# Reading an antibody interface on a bacterial endonuclease, one mutant at a time

The surface covered here belongs to a bacterial endonuclease: one helical stretch, the loop that follows it, and a nearby loop leading into a short strand. The binder is an antibody Fv, with a heavy chain (HC) and a light chain (LC), each numbered sequentially. Every structure is modelled, and every effect on binding is a computational call that rests on how a structure prediction model scored the interface; nothing is measured.

Target sequence: MPFHVYILRSESTNRFYIGQTQDLEERLVYHNANYSKSLRNRGPWHLVYKQGYSTRVEAVRRERQIKSWKDRDMIERLVRASR

Starting antibody: VH: EVQLVESGGGLVRPGRSLRLSCTVSGFTSSINDISWVRQAPGKGLEWISFIMFSRNIRTKEYAASVKGRFTISRDDSKNIAYLQMNSLKTEDTAVYYCTRESYLIRRGVVIISMDVWGQGTTVTVSS VL: DIQMTQSPSSLSASVGDRVTITCRTSQDIFRSLAWYQQKPGKAPKLLIFDASRLQTGVPSRFSGSGSGTVFTLTISSLQPEDFAAYYCQQNFNPKRTFGQGTRLEIK

In the starting model, the heavy chain covers most of the helix. HC S54, N56 and I57 in CDR-H2 meet target E26, while HC M52 and V110 lie against the greasier face around target V29. Target Y35 is ringed by HC F50, T59 and Y103. The light chain reaches the edge of the site, where LC F30 and F92 rest near target P44, and HC G108 pairs backbone to backbone with target L47.

Each mutant below is compared with the parent sequence, meaning the best design so far.

## 1. LC F92→Y

I'm planning to introduce LC F92→Y in CDR-L3. What happens to binding?

Result: Binding is predicted to increase, and this mutant becomes the parent sequence. LC F92 packs against target G43 and P44, and its backbone hydrogen-bonds to target N34. Y92 keeps all of this and adds a side-chain hydrogen bond to the backbone of target G43. The likely benefit is that tyrosine keeps the aromatic ring while adding a polar group that finds a partner.

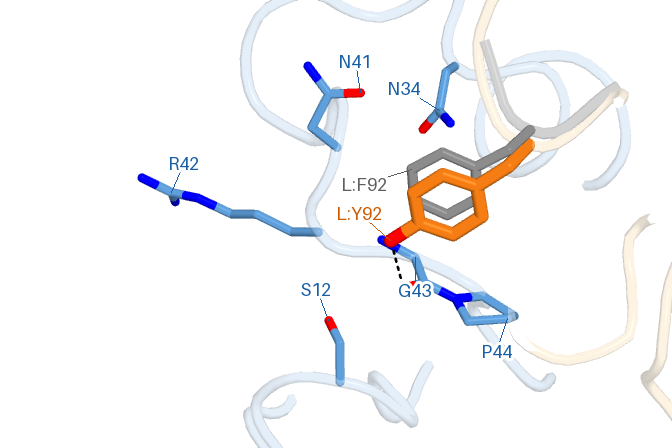
Close-up of LC F92→Y, with the old side chain gray, the new one orange, and target residues S12, N34, N41, R42, G43 and P44 blue. Dashes in these pictures mark polar contacts in a single prediction; the discussion ignores those that don't recur across predictions.

## 2. HC R107→K + HC V110→L

How does HC R107→K + HC V110→L, both in CDR-H3, look for binding?

Result: Poor; binding is predicted to deteriorate by a wide margin, so the parent sequence stays. In the parent, HC V110 sits against target L28, V29 and N32, while HC R107 only grazes target L47. In the mutant, the model finds no placement it trusts for either residue. The bulkier leucine may not fit the space valine fills, but the two replacements come together and neither can be blamed alone.

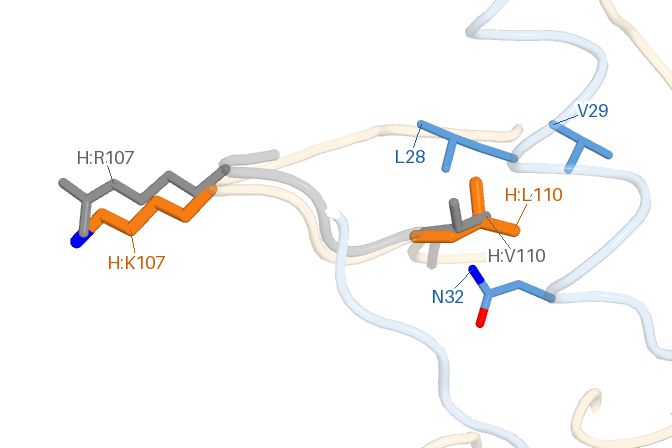
Close-up of HC V110→L and HC R107→K, with target residues L28, V29 and N32.

## 3. HC I105→T + LC R96→I

Is the HC I105→T + LC R96→I mutant, with one replacement in each chain's CDR3, a stronger or weaker binder than the parent sequence?

Result: Weaker, and by a large predicted margin; the parent sequence stays. HC I105 packs on target E25 and L28, and LC R96 hydrogen-bonds to target Y35. Neither new residue is placed with confidence. A plausible reading is that each swap removes what its position supplies: greasy bulk at HC 105, hydrogen-bonding ability at LC 96. The pair does not show which loss matters more.

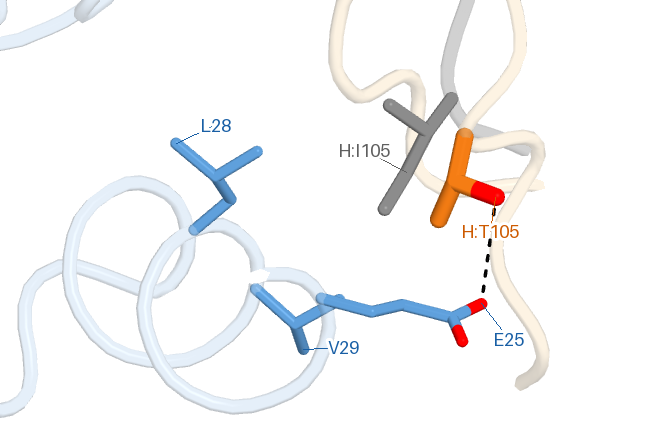
Close-up of HC I105→T, with target residues E25, L28 and V29.

## 4. HC N56→Q + HC G108→N + LC R96→I

Describe the binding consequence of HC N56→Q (CDR-H2) + HC G108→N (CDR-H3) + LC R96→I (CDR-L3).

Result: Decline, predicted to be large; the parent sequence is unchanged. HC N56 holds target E26 through backbone and side-chain hydrogen bonds, HC G108 pairs with the backbone of target L47, and LC R96 bonds to target Y35. The model loses its grip on all three positions. Isoleucine cannot replace arginine's hydrogen bond, which may contribute, though the three effects cannot be separated.

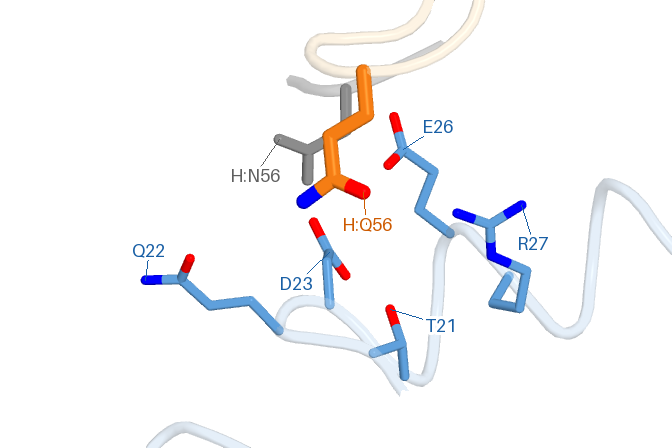
Close-up of HC N56→Q, with target residues T21, Q22, D23, E26 and R27.

## 5. HC M52→K + HC R55→K + HC G108→W

Can HC M52→K + HC R55→K, both in CDR-H2, + HC G108→W in CDR-H3 be regarded as beneficial for engagement of the target?

Result: No, the combination is predicted to be strongly detrimental, and the parent sequence stays. HC M52 packs on target V29, Y30 and Y35, HC R55 offers a backbone hydrogen bond to target E26, and HC G108 pairs with target L47. None of these contacts can be read reliably in the mutant. Lysine puts a charge where methionine makes greasy contacts, a probable cost, but the bulky tryptophan could equally be at fault.

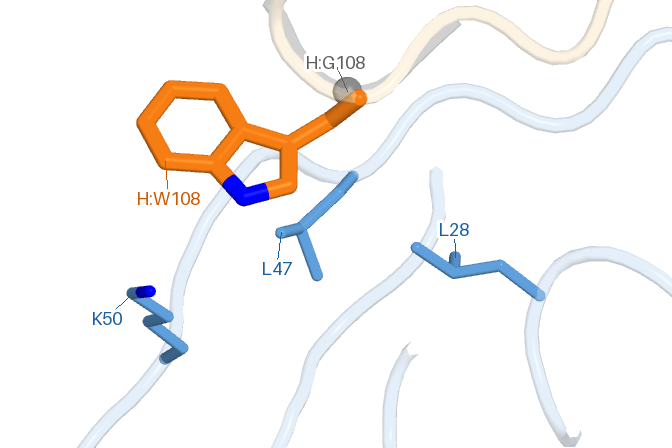
Close-up of HC G108→W, with target residues L28, L47 and K50.

## 6. HC I31→Y + HC N56→K + HC I105→N

I'm planning to introduce HC I31→Y (CDR-H1) + HC N56→K (CDR-H2) + HC I105→N (CDR-H3). What happens to binding?

Result: Binding is predicted to decrease sharply; the parent sequence stays. HC I31 packs on target E25 and V29, HC I105 on target E25 and L28, and HC N56 hydrogen-bonds to target E26. The mutant has no dependable docked arrangement. Lysine's positive charge might be expected to suit target E26, so the loss of greasy contact at HC 105 is one possible cause among several.

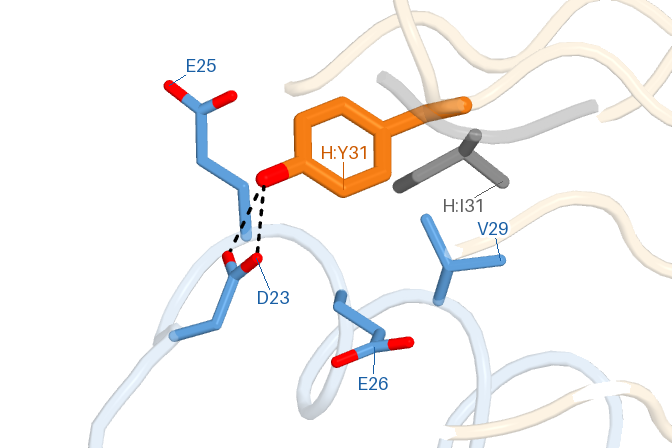
Close-up of HC I31→Y, with target residues D23, E25, E26 and V29.

## 7. HC N56→H

How does HC N56→H in CDR-H2 look for binding?

Result: Unremarkable, with predicted binding about the same, so the parent sequence is kept. H56 reproduces every contact of N56 with target E26: the backbone hydrogen bond, the side-chain hydrogen bond and the packing. The position apparently accepts another polar side chain that can still hydrogen-bond to the glutamate.

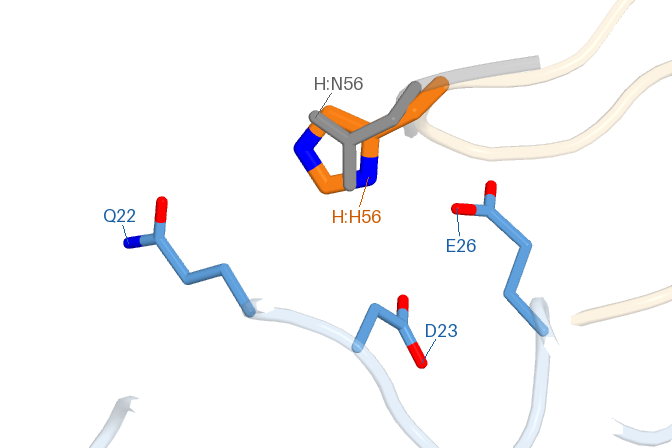
Close-up of HC N56→H, with target residues Q22, D23 and E26.

## 8. HC M52→F + HC N56→S + HC V109→T

Is the HC M52→F + HC N56→S, both in CDR-H2, + HC V109→T (CDR-H3) mutant a stronger or weaker binder than the parent sequence?

Result: Stronger, by prediction, and it becomes the parent sequence. F52 packs on target V29, Y30 and Y35, as M52 does. S56 keeps both hydrogen bonds to target E26 but gives up N56's packing. T109 still packs on target H46 and adds a side-chain hydrogen bond to the backbone of target W45. That new bond is a likely contributor, since valine cannot make it, but the gain belongs to the trio.

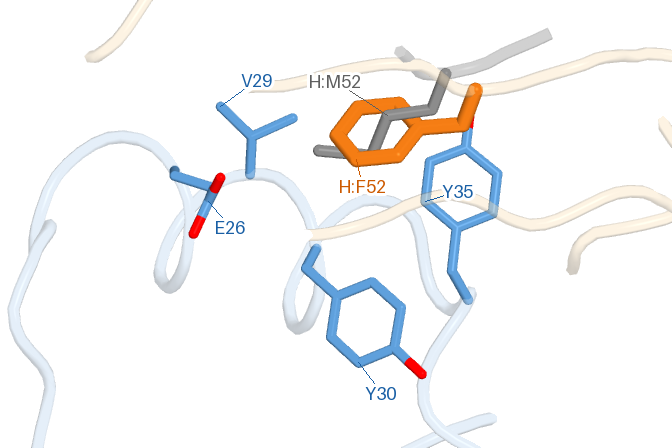
Close-up of HC M52→F, with target residues E26, V29, Y30 and Y35.

## 9. HC S54→N + HC R107→A

Describe the binding consequence of HC S54→N (CDR-H2) + HC R107→A (CDR-H3).

Result: Decline, as predicted, and the parent sequence stays. The direct contacts hardly move: N54 still hydrogen-bonds to and packs on target E26, and position 107 merely brushes target H46 before and after. Elsewhere, LC R96 loses its hydrogen bond to the backbone of target A33, while HC I57 gains one to target E26. These mixed shifts do not clearly explain the result.

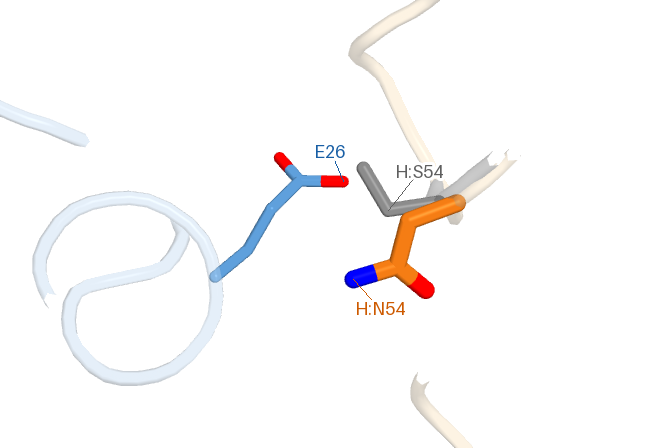
Close-up of HC S54→N, with target residue E26.

## 10. HC V110→I

Can HC V110→I in CDR-H3 be regarded as beneficial for engagement of the target?

Result: No, it is predicted to be severely detrimental, and the parent sequence stays. I110 touches the same target residues as V110: L28, V29 and N32. The one listed loss is a hydrogen bond between HC Y103 and target Y35. Isoleucine's extra bulk may strain a tight spot, but the contacts themselves do not account for so large a drop.

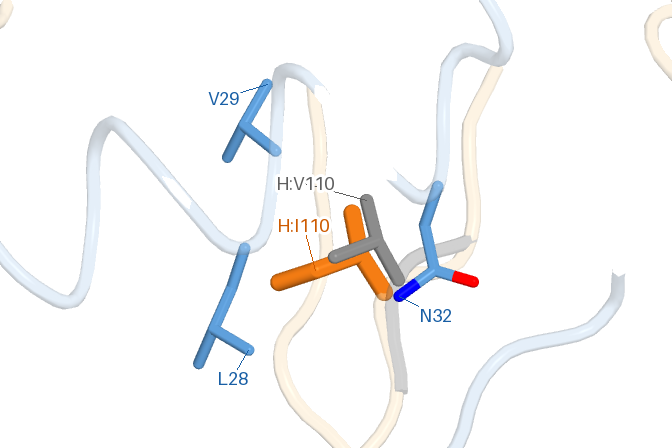
Close-up of HC V110→I, with target residues L28, V29 and N32.

## 11. HC F50→Y + HC Y103→W

I'm planning to introduce HC F50→Y (CDR-H2) + HC Y103→W (CDR-H3). What happens to binding?

Result: Binding is predicted to decrease heavily, so the parent sequence stays. Y50 still packs on target Y35, as F50 does. W103 keeps its packing on target V29 and adds target E25, but loses Y103's hydrogen bond to target Y35. Tryptophan's larger size may disturb the fit; the contacts do not settle it, or say which replacement is responsible.

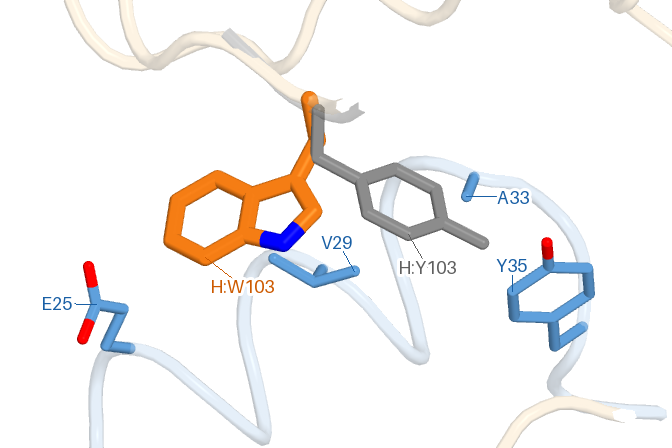
Close-up of HC Y103→W, with target residues E25, V29, A33 and Y35.

## 12. HC F50→V + HC S56→T + HC G108→L

How does HC F50→V + HC S56→T, both in CDR-H2, + HC G108→L in CDR-H3 look for binding?

Result: Poor; predicted binding deteriorates greatly, and the parent sequence stays. T56 retains both hydrogen bonds to target E26, and L108 retains the backbone pairing with target L47 while adding packing on it. V50, however, scarcely reaches target Y35, which also loses hydrogen bonds from HC D33 and E101. Losing the aromatic ring at HC 50 plausibly weakens the hold on Y35, though the other two changes may share the blame.

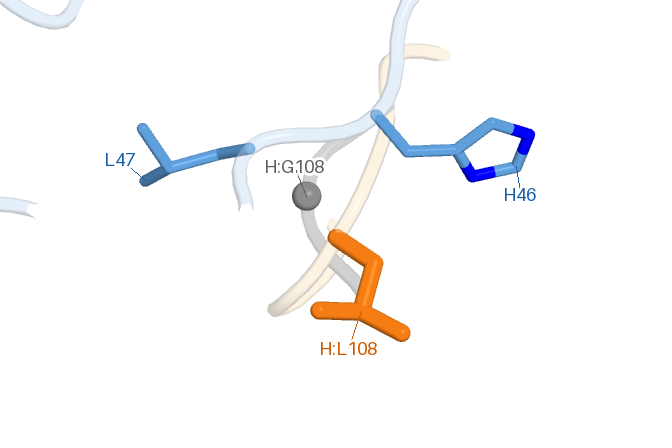
Close-up of HC G108→L, with target residues H46 and L47.

## 13. LC S32→R + LC N93→S

Is the LC S32→R (CDR-L1) + LC N93→S (CDR-L3) mutant a stronger or weaker binder than the parent sequence?

Result: Stronger, by prediction, and it becomes the parent sequence. S32 has no lasting contact with the target, whereas R32 packs on target P44 and hydrogen-bonds to target N32. Position 93 stays a marginal neighbor of target N34 and N41. The longer arginine probably helps by reaching a surface serine cannot, although the pair is tested only together.

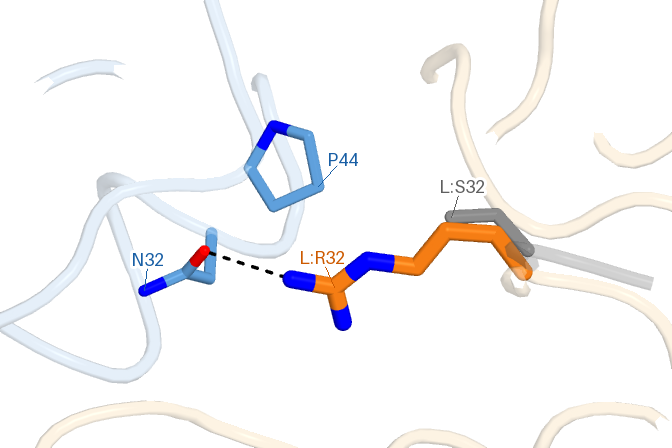
Close-up of LC S32→R, with target residues N32 and P44.

## 14. HC F52→D + HC S56→D + HC T59→A

Describe the binding consequence of HC F52→D + HC S56→D + HC T59→A, all in CDR-H2.

Result: Decline, as predicted; the parent sequence stays. D52 abandons the packing that F52 makes on target V29, Y30 and Y35. D56 keeps its backbone hydrogen bond to target E26 but brings a negative charge close to that glutamate. A59 still packs on target Y35. Repulsion between like charges is a reasonable suspect, alongside the lost aromatic contact.

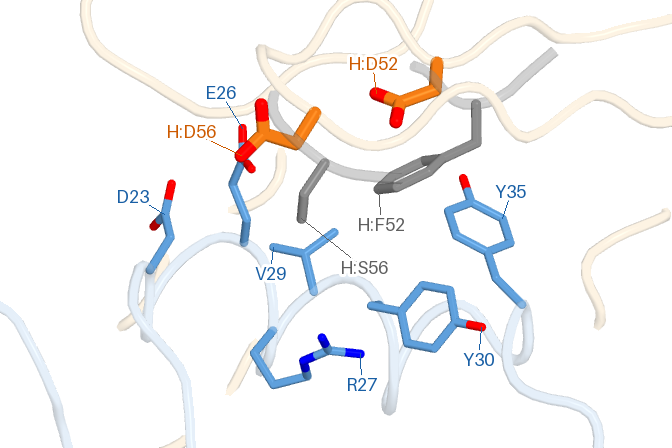
Close-up of HC F52→D and HC S56→D, with target residues D23, E26, R27, V29, Y30 and Y35.

## 15. HC R55→P + HC I112→F + LC P94→A

Can HC R55→P (CDR-H2) + HC I112→F (CDR-H3) + LC P94→A (CDR-L3) be regarded as beneficial for engagement of the target?

Result: Yes, the combination is predicted to be beneficial, and it becomes the parent sequence. P55 loses R55's backbone hydrogen bond to target E26, and A94 keeps only target Y35 of the three residues P94 packs on. F112 goes the other way, extending from target A33 to V29 and N32 as well. The larger aromatic side chain may outweigh the losses, but the three are not tested apart.

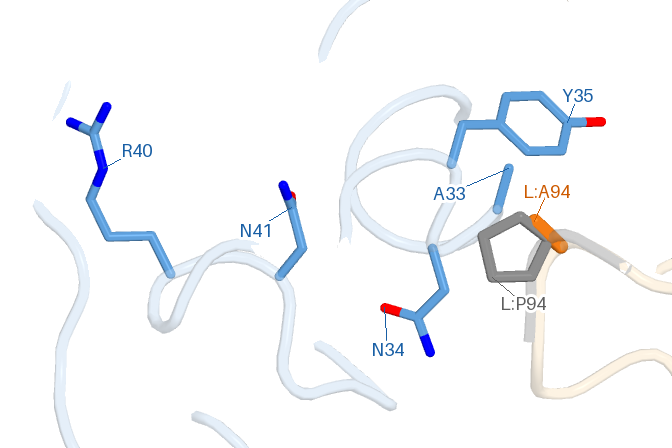
Close-up of LC P94→A, with target residues A33, N34, Y35, R40 and N41.

## 16. HC G108→M + LC F30→R

I'm planning to introduce HC G108→M (CDR-H3) + LC F30→R (CDR-L1). What happens to binding?

Result: Binding is predicted to decrease by a large margin, and the parent sequence stays. Locally, the changes look favorable: M108 keeps the backbone pairing with target L47 and packs on H46 and L47, while R30 forms a salt bridge with target E11. Yet LC Y92 loses its packing on target G43 and P44. That lost aromatic contact may be part of the cost, but the contacts leave much unexplained.

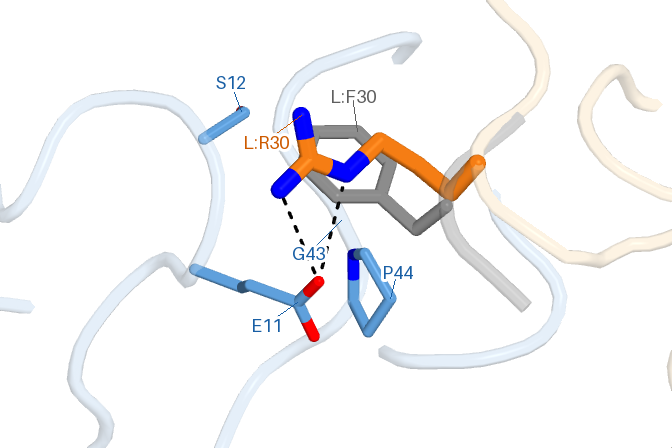
Close-up of LC F30→R, with target residues E11, S12, G43 and P44.

## What does this target want from a binder?

The overall best design is the mutant from section 15, which carries every replacement adopted along the way. Its predicted improvement over the starting antibody is large, and its interface is modelled with confidence.

Final antibody: VH: EVQLVESGGGLVRPGRSLRLSCTVSGFTSSINDISWVRQAPGKGLEWISFIFFSPSIRTKEYAASVKGRFTISRDDSKNIAYLQMNSLKTEDTAVYYCTRESYLIRRGTVIFSMDVWGQGTTVTVSS VL: DIQMTQSPSSLSASVGDRVTITCRTSQDIFRRLAWYQQKPGKAPKLLIFDASRLQTGVPSRFSGSGSGTVFTLTISSLQPEDFAAYYCQQNYSAKRTFGQGTRLEIK

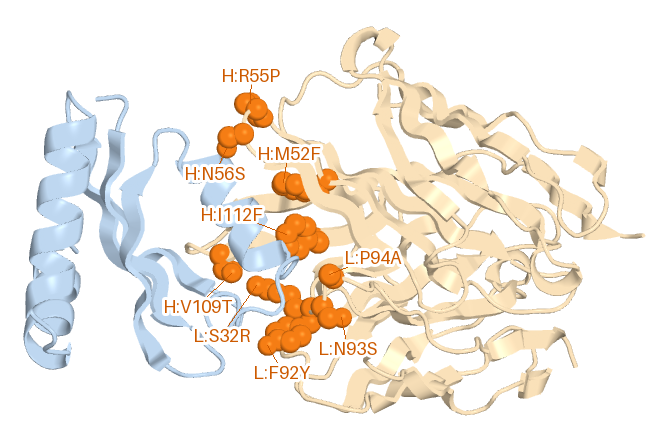
The whole final complex, with the target pale blue, the binder pale orange, and side chains that differ from the start shown as orange spheres.

Around target V29 and Y35, the predictions favor greasy and aromatic side chains: phenylalanine at HC 50, 52 and 112, and isoleucine at HC 105. Charge at HC 52 appears only in losing combinations. HC V110 is best left alone, since even isoleucine, tested by itself, is predicted to be much worse.

Facing target E26, they favor small or modest polar residues at HC 56. Asparagine and histidine look equivalent, and serine belongs to a winning trio. Aspartate, which adds like charge, appears in a losing one.

At the strand, HC T109 is favored for its bond to the backbone of target W45. Glycine at HC 108 looks safest: asparagine, tryptophan, leucine and methionine all appear in much weaker mutants, though never alone.

On the light chain, tyrosine at position 92 has the clearest support, having been tested singly. Arginine at 32 and at 96 is also favored, the latter because both mutants with isoleucine there fare far worse, again with other changes present.

The broader lesson is caution: keeping or even adding contacts does not guarantee a better prediction.